The surface this binder covers on its target, a cell wall hydrolase from Xanthomonadales, is mostly helical. It takes in the N-terminal stretch of the chain, a helix from much further along the sequence, and parts of the neighbouring loops. All the structures and effects on binding described here are computed, so they are plausible estimates rather than measurements.

Target sequence: MTLSLLLWAALVAPTSIADPMCLATTIYLEARDQPIQGQYAVAEVALRRLESKRYGATVCAVVLQPGQFAPSMVSGKMQIKNQQAWNRAWRIAVDSLRLAQLPQRMRPSVVPGADHFFAFNTVLPKWAVGTPVATIGDHAFYNLR

Starting binder sequence: VRLFAFAERNGRSVFLFYDDDDGEYVVFVIDRDDNLYFYEADTFDDAFRIYRRLLDDDFDDFI

A model of the two together, with the target as the first chain:
């Protein structure tokens, strides 16, 4: 199964399915080898960008914004082979969307205020200055607002 | 990517796709508990058997 199939399936699905599909795809591509808390952290960043209304009106629009998340930067021929990691990413996506419906003061957060992150195995972004909100696994999380 | 079949039954949603980039069929199911599973098959006939079994009450036999 390829990324192209996942993204095409999201485009033809109802929003109640498309949103967790796009979020789960992002979690899988960005963080499937990271601690569970790091996978929740990636979901928080994407949903915080959605809530800000500065990056798109849907989860899919946010994560497909060019150059921002792996779904826009990875080849559509990328194979999604790890079903166990996919199922975990899906459950985290569904949970994160449910939690995002709560008032902000009632939401648990592993990366409070973070709207950016990078992986340590990539080039250090110019915006990654100062103290991160958190470091979880191989990711550093930043609030740039 | 082509969608060949879709149905909702017993609180489950089941989709049958063809992945042009992989050259294989993929069956998605969303169960009553909002779990998403996928299954791959090399032929339409094998994918369609999976699709039909997932729409029947035999779902737990695939998990």

The binder is a 63-residue minibinder with four β-strands, and at the outset the prediction cannot place it on the target with any confidence. Each variant adds one mutation to the best design so far, the incumbent, and is judged against it.

With L36F, the binder is predicted to grip the target more tightly, and this variant becomes the incumbent. The leucine version has no reliable contacts to compare, but the phenylalanine, on the fourth strand, settles against target M1, L6, W86 and W90. A broad, flat ring probably suits this hydrophobic patch because it can reach both the target's N-terminus and the tryptophans of the later helix.

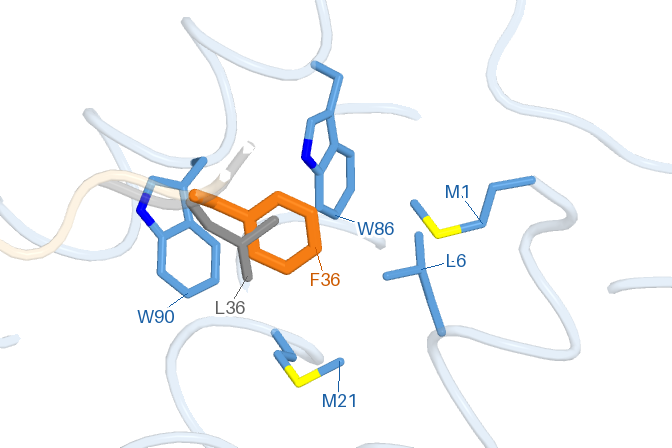
L36F, with the old side chain in gray, the new one in orange, and target M1, L6, M21, W86 and W90 in blue. In every panel, a dashed line is a polar contact in that particular model; the discussion ignores those that don't recur across predictions.

According to the prediction, L3Q leaves the binder about as good at holding the target as before, so the leucine stays. On the first strand, either side chain lies against target W8. Glutamine's methylene groups can presumably cover part of the indole much as leucine does.

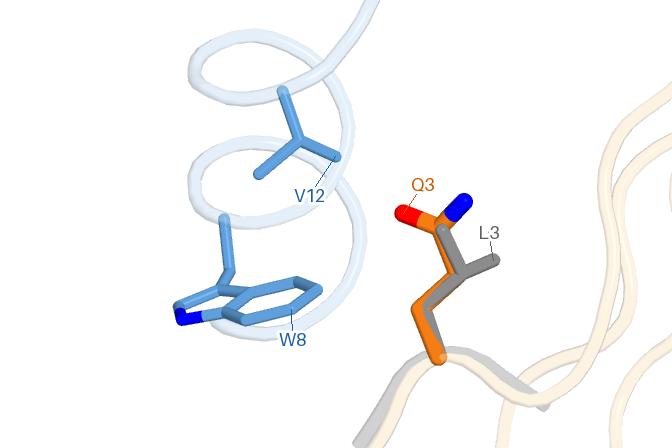
L3Q beside target W8 and V12.

One would expect the F6W variant to bind about as tightly as the incumbent, and it is not carried forward. Phenylalanine and tryptophan at this first-strand position both rest on target P14. Aromatic rings pair well with proline, but the larger ring finds no additional partner.

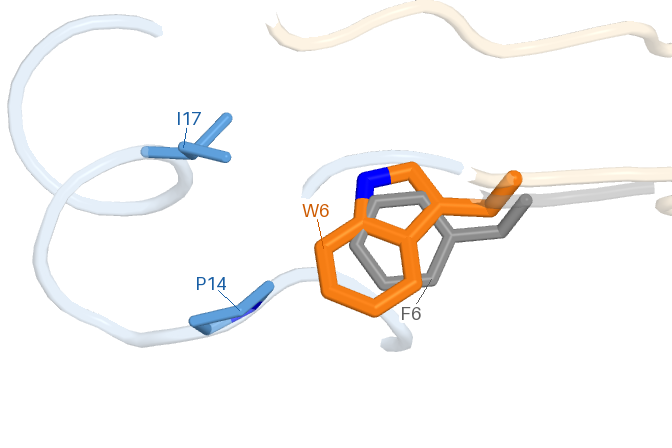
F6W with target P14 and I17.

Y18R reads as affinity-reducing in the prediction and is dropped. The tyrosine, on the second strand, only grazes target L5, yet with arginine the binder no longer has a well-defined position. So marginal a contact does not explain the loss; the ring may instead support the binder's own fold.

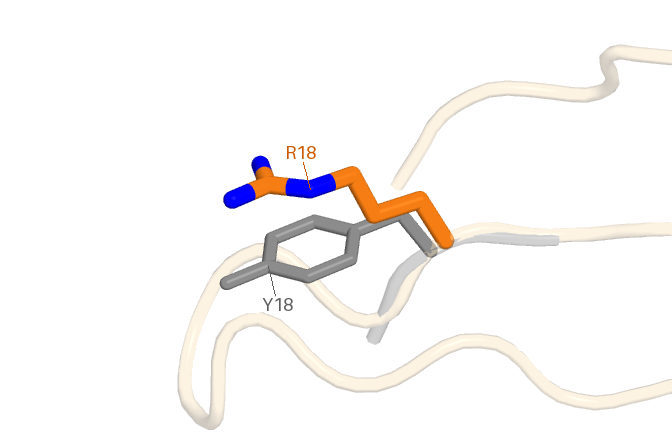
Y18R, with no target residue near enough to be drawn.

As for D19N, the modelled binding is looser, and the aspartate is kept. From the second strand, D19 hydrogen-bonds to both the backbone and the side chain of target T2 and sits against T2 and L5. With asparagine, the docking becomes uncertain. The shapes are nearly identical, which suggests that what matters is the carboxylate, whose charged oxygens are stronger acceptors than an amide offers.

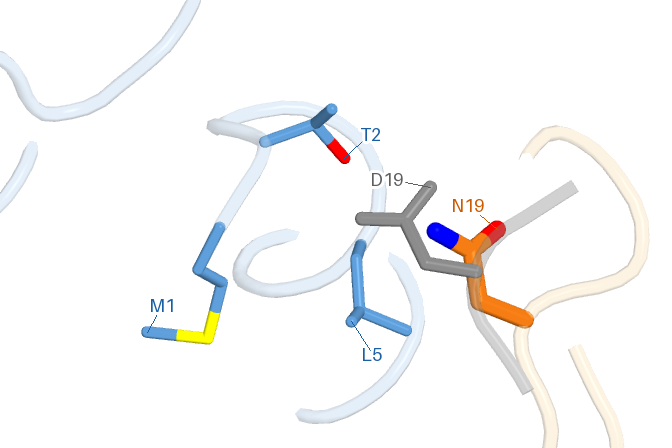
D19N near target M1, T2 and L5.

The prediction has F15M making the binder neither clearly better nor worse at holding the target, so the incumbent stands. The phenylalanine on the second strand covers target A13 and I17, whereas methionine just brushes I17. Giving up that packing costs little, so this edge of the interface seems to bear a light load.

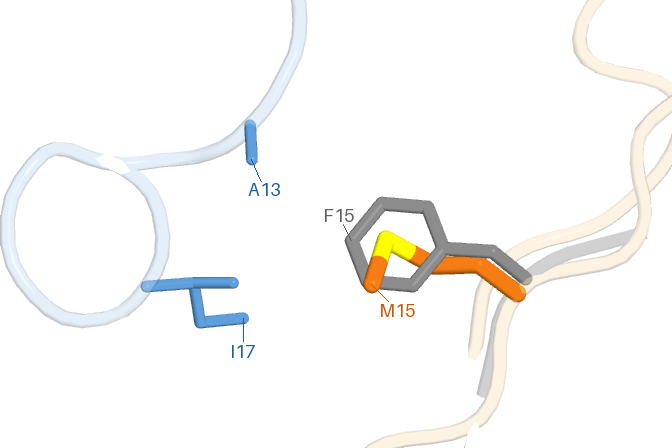
F15M alongside target A13 and I17.

The F38M variant would be expected to bind more weakly than the incumbent and is set aside. F38 lies on the fourth strand, touching target M1 and Q83, and with methionine there the complex has no dependable arrangement. Being large and hydrophobic is apparently not sufficient at this position.

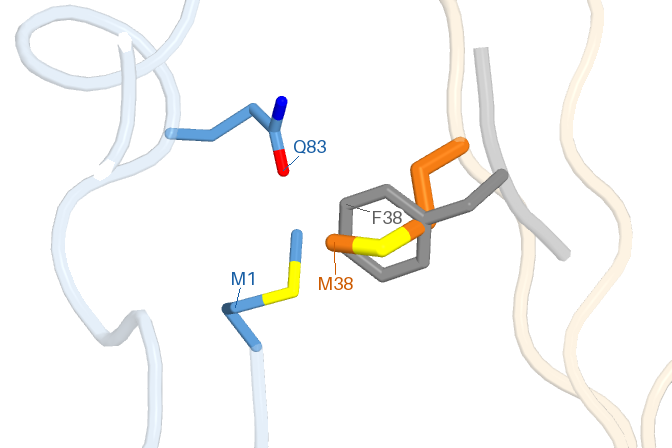
F38M with target M1 and Q83.

F38A comes out as roughly neutral for predicted affinity, and the phenylalanine remains. Alanine still touches target M1 but loses Q83. Meanwhile binder D22 gains a hydrogen bond to the backbone of target M1, and binder F36 reaches target M21. These gains may offset the missing ring, although the contacts do not tell us why methionine cannot be accommodated in the same way.

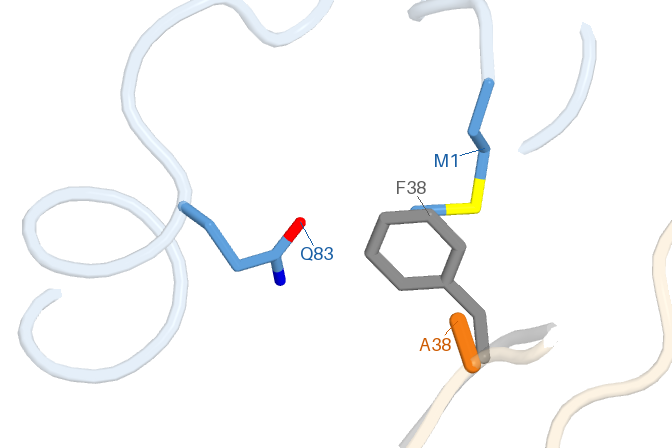
F38A with target M1 and Q83.

With F38E, the predicted grip is far looser, and the variant is discarded. In place of the ring's contacts with target M1 and Q83, there is no trustworthy binding geometry at all. Since alanine is tolerated, loss of the ring alone is an unlikely cause. More probably, a carboxylate is costly to strip of water beside the target's nonpolar side chains.

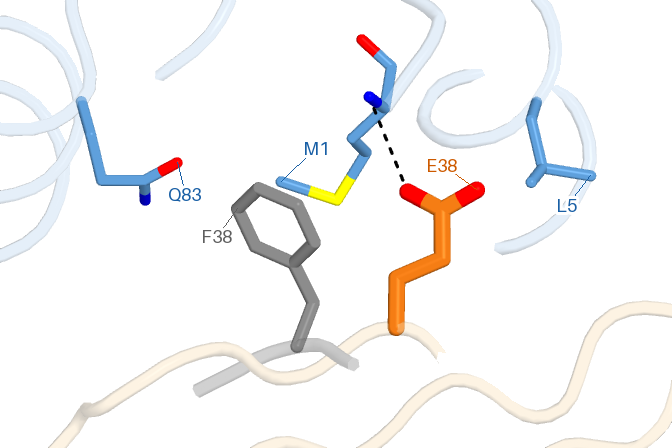
F38E near target M1, L5 and Q83.

By the prediction, D21E makes little difference to how well the binder holds the target, and it is not adopted. This loop aspartate hydrogen-bonds to target S4 and touches G76, while the longer glutamate retains only the G76 contact. The bond to the serine may be worth little, as is common where water can substitute.

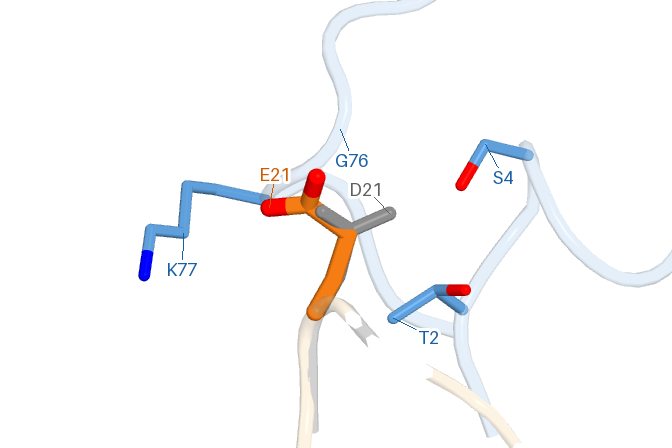
D21E among target T2, S4, G76 and K77.

One would expect weaker binding from D19Y than from the incumbent, so the aspartate again stays. Its hydrogen bonds to target T2 and its contact with L5 give way to a complex that cannot be modelled with confidence. Tyrosine is much bulkier, but because the similarly sized asparagine also loses ground, the missing carboxylate is the simplest shared explanation.

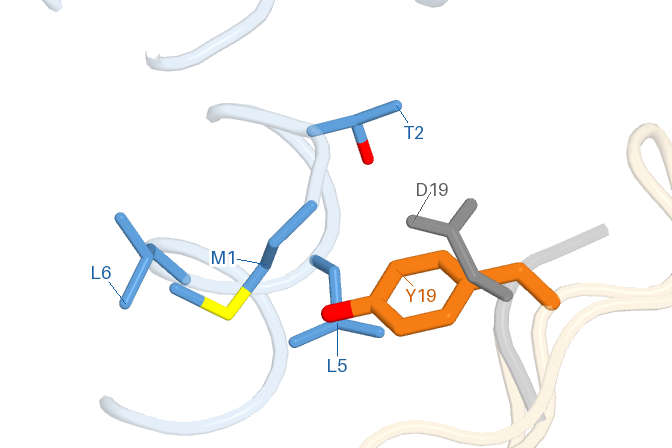
D19Y, laid onto the earlier design's pose, with target M1, T2, L5 and L6.

F36N registers as strongly affinity-reducing in the calculation and is rejected. The phenylalanine nestles among target M1, L6, W86 and W90, whereas the asparagine variant finds no settled position. A small polar amide is a poor match for those neighbours, and taken with the original leucine, this suggests that the patch favors a large aromatic surface.

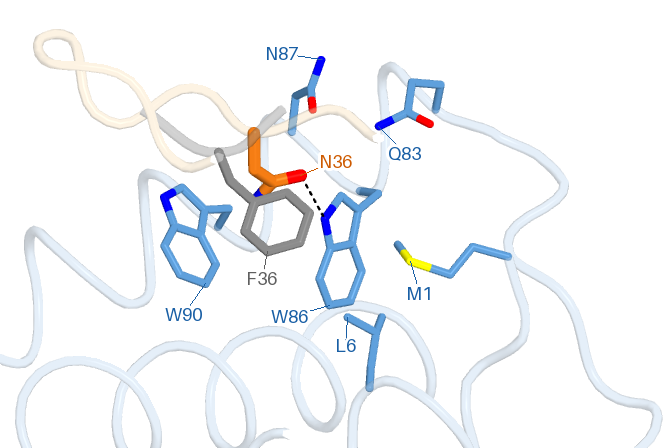
F36N with target M1, L6, Q83, W86, N87 and W90.

In the case of Y37W, predicted binding is far tighter, and the variant takes over as incumbent, with F36 retained. The tyrosine on the fourth strand makes no consistent contact, but tryptophan lies against target Q83, Q84 and N87. The larger indole probably spans a gap to this helix, whose amide side chains offer a useful packing surface despite being polar.

The neighbours adjust as well. Binder N35 gains a hydrogen bond to target N87, binder F36 trades target L6 for M21, binder D21 shifts from target G76 to K77, and binder F6 leaves target P14. Some of the benefit may come from this reseating.

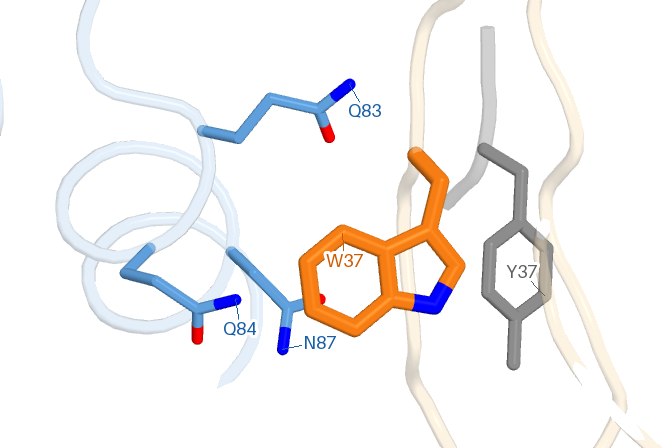
Y37W beside target Q83, Q84 and N87.

According to the prediction, W37S makes the binder much worse at holding the target, so tryptophan is kept. Serine has no lasting contact where the indole meets target Q83, Q84 and N87. The bond from binder N35 to target N87 disappears, binder D22 comes off target T2, and binder D21 returns from target K77 to G76. Both serine and tyrosine carry a hydroxyl and neither engages the helix, which points to the reach and area of the indole.

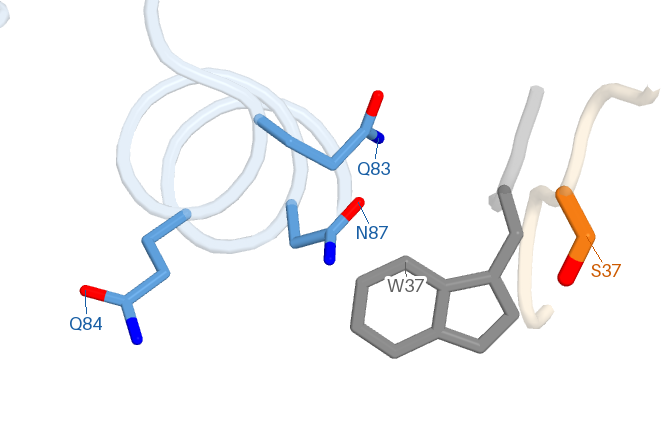
W37S beside target Q83, Q84 and N87.

Compared with the incumbent, F17Y is expected to bind more weakly, and it goes no further. On the second strand, F17 fits against target L5, W8 and A9, while tyrosine keeps only L5 and A9. Binder L3 also loses target W8, and binder D21 moves from target K77 to G76. The added hydroxyl is probably awkward on this nonpolar helix face and disturbs the packing around W8.

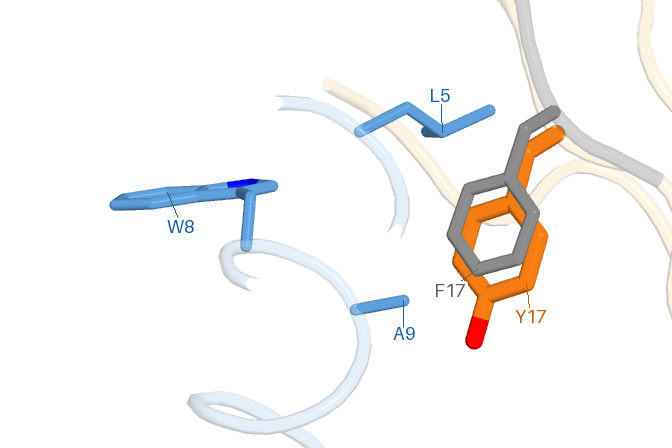
F17Y with target L5, W8 and A9.

I30V is computed to be affinity-reducing, and the isoleucine stays. From the third strand it touches both target I17 and W90, but valine, one carbon smaller, reaches only W90. Binder N35 loses its bond to target N87 and binder F36 loses target M21, while binder F6 regains target P14 and binder D21 swaps target K77 for G76. The extra carbon seems to help seat the sheet across both parts of the site.

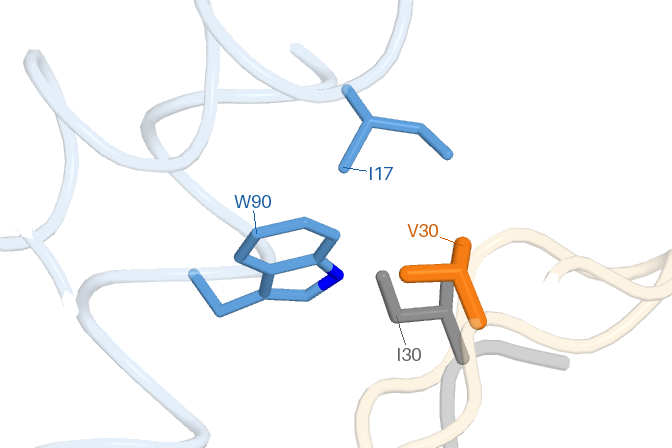
I30V near target I17 and W90.

With V1H, the modelled hold on the target is tighter, and the mutation joins F36 and W37 in a new incumbent. The valine at the binder's N-terminus leans on target L5 and W8. Histidine preserves those contacts, and also touches target S4 and hydrogen-bonds to it, while binder D21 slips from target K77 to G76. An imidazole can both pack and hydrogen-bond, which plausibly suits a spot where a serine borders hydrophobic residues.

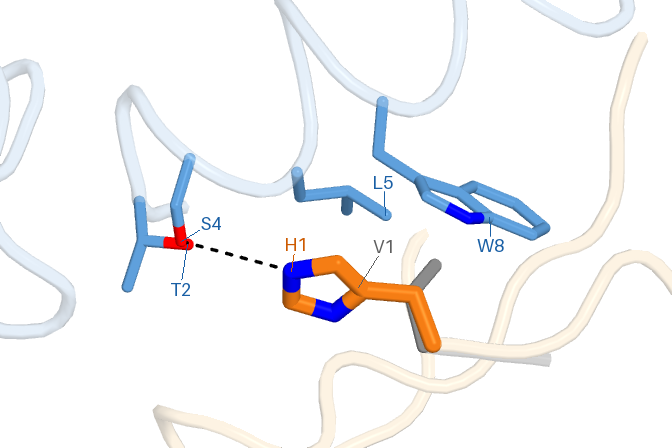
V1H with target T2, S4, L5 and W8.

The prediction finds that F38V leaves the binder worse at holding the target, so it is not kept. In this incumbent, F38 contacts target M1, I80, Q83 and W86, and its backbone hydrogen-bonds to Q83; valine touches only M1. Binder N35 and the backbone of F36 both lose hydrogen bonds to target N87. New ones, from binder D22 and E24 to the backbone of target M1 and from the backbone of binder D34 to target R91, apparently do not compensate. The strand may sit less well along the helix, though alanine's neutral result in an earlier background warns against blaming size alone.

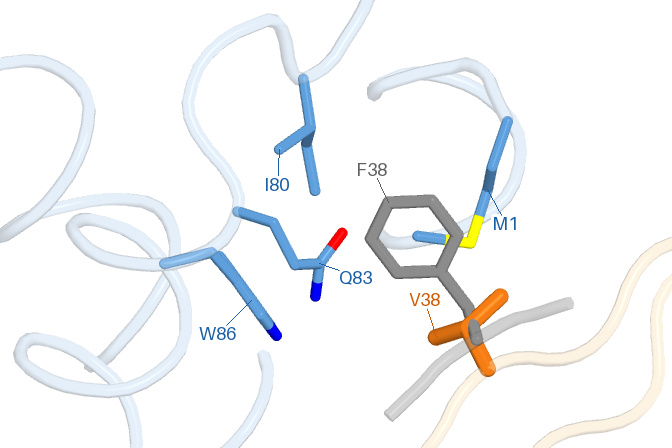
F38V among target M1, I80, Q83 and W86.

The best design overall combines V1H, L36F and Y37W. It is predicted to bind far better than the starting design, and its interface is modelled with confidence.

Final binder sequence: HRLFAFAERNGRSVFLFYDDDDGEYVVFVIDRDDNFWFYEADTFDDAFRIYRRLLDDDFDDFI

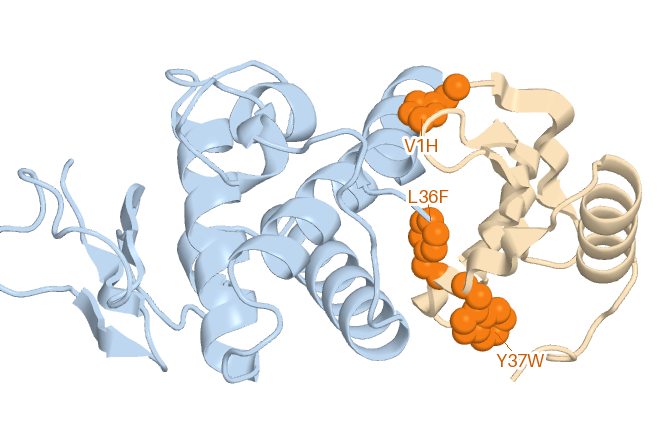
The whole final complex, with the target in pale blue, the binder in pale orange, and the side chains changed by V1H, L36F and Y37W as orange spheres.

What the predictions favor against this target is a sheet that presents aromatic side chains to the helices, with hydrogen bonds around them. On the binder's fourth strand, that means phenylalanine at 36 for target M21, W86 and W90, and tryptophan at 37. The indole meets target Q83, Q84 and N87 when introduced, although those contacts are not evident in the final model, so its exact role is less certain than its predicted benefit. Phenylalanine also serves at 38, where alanine is the only tested replacement that holds level. Elsewhere on the binder, the preferences are phenylalanine at 17 for target L5, W8 and A9, isoleucine at 30 to span target I17 and W90, aspartate at 19 for target T2, and histidine at 1 for target S4.

Binder positions 3, 6, 15 and 21 each tolerate the substitution tried, without gaining from it. The predictions weigh most heavily against small polar residues at 36 or 37 and glutamate at 38. They also disfavor methionine or valine at 38, a hydroxyl on the ring at 17, arginine at 18, loss of the carboxylate at 19, and a shorter side chain at 30.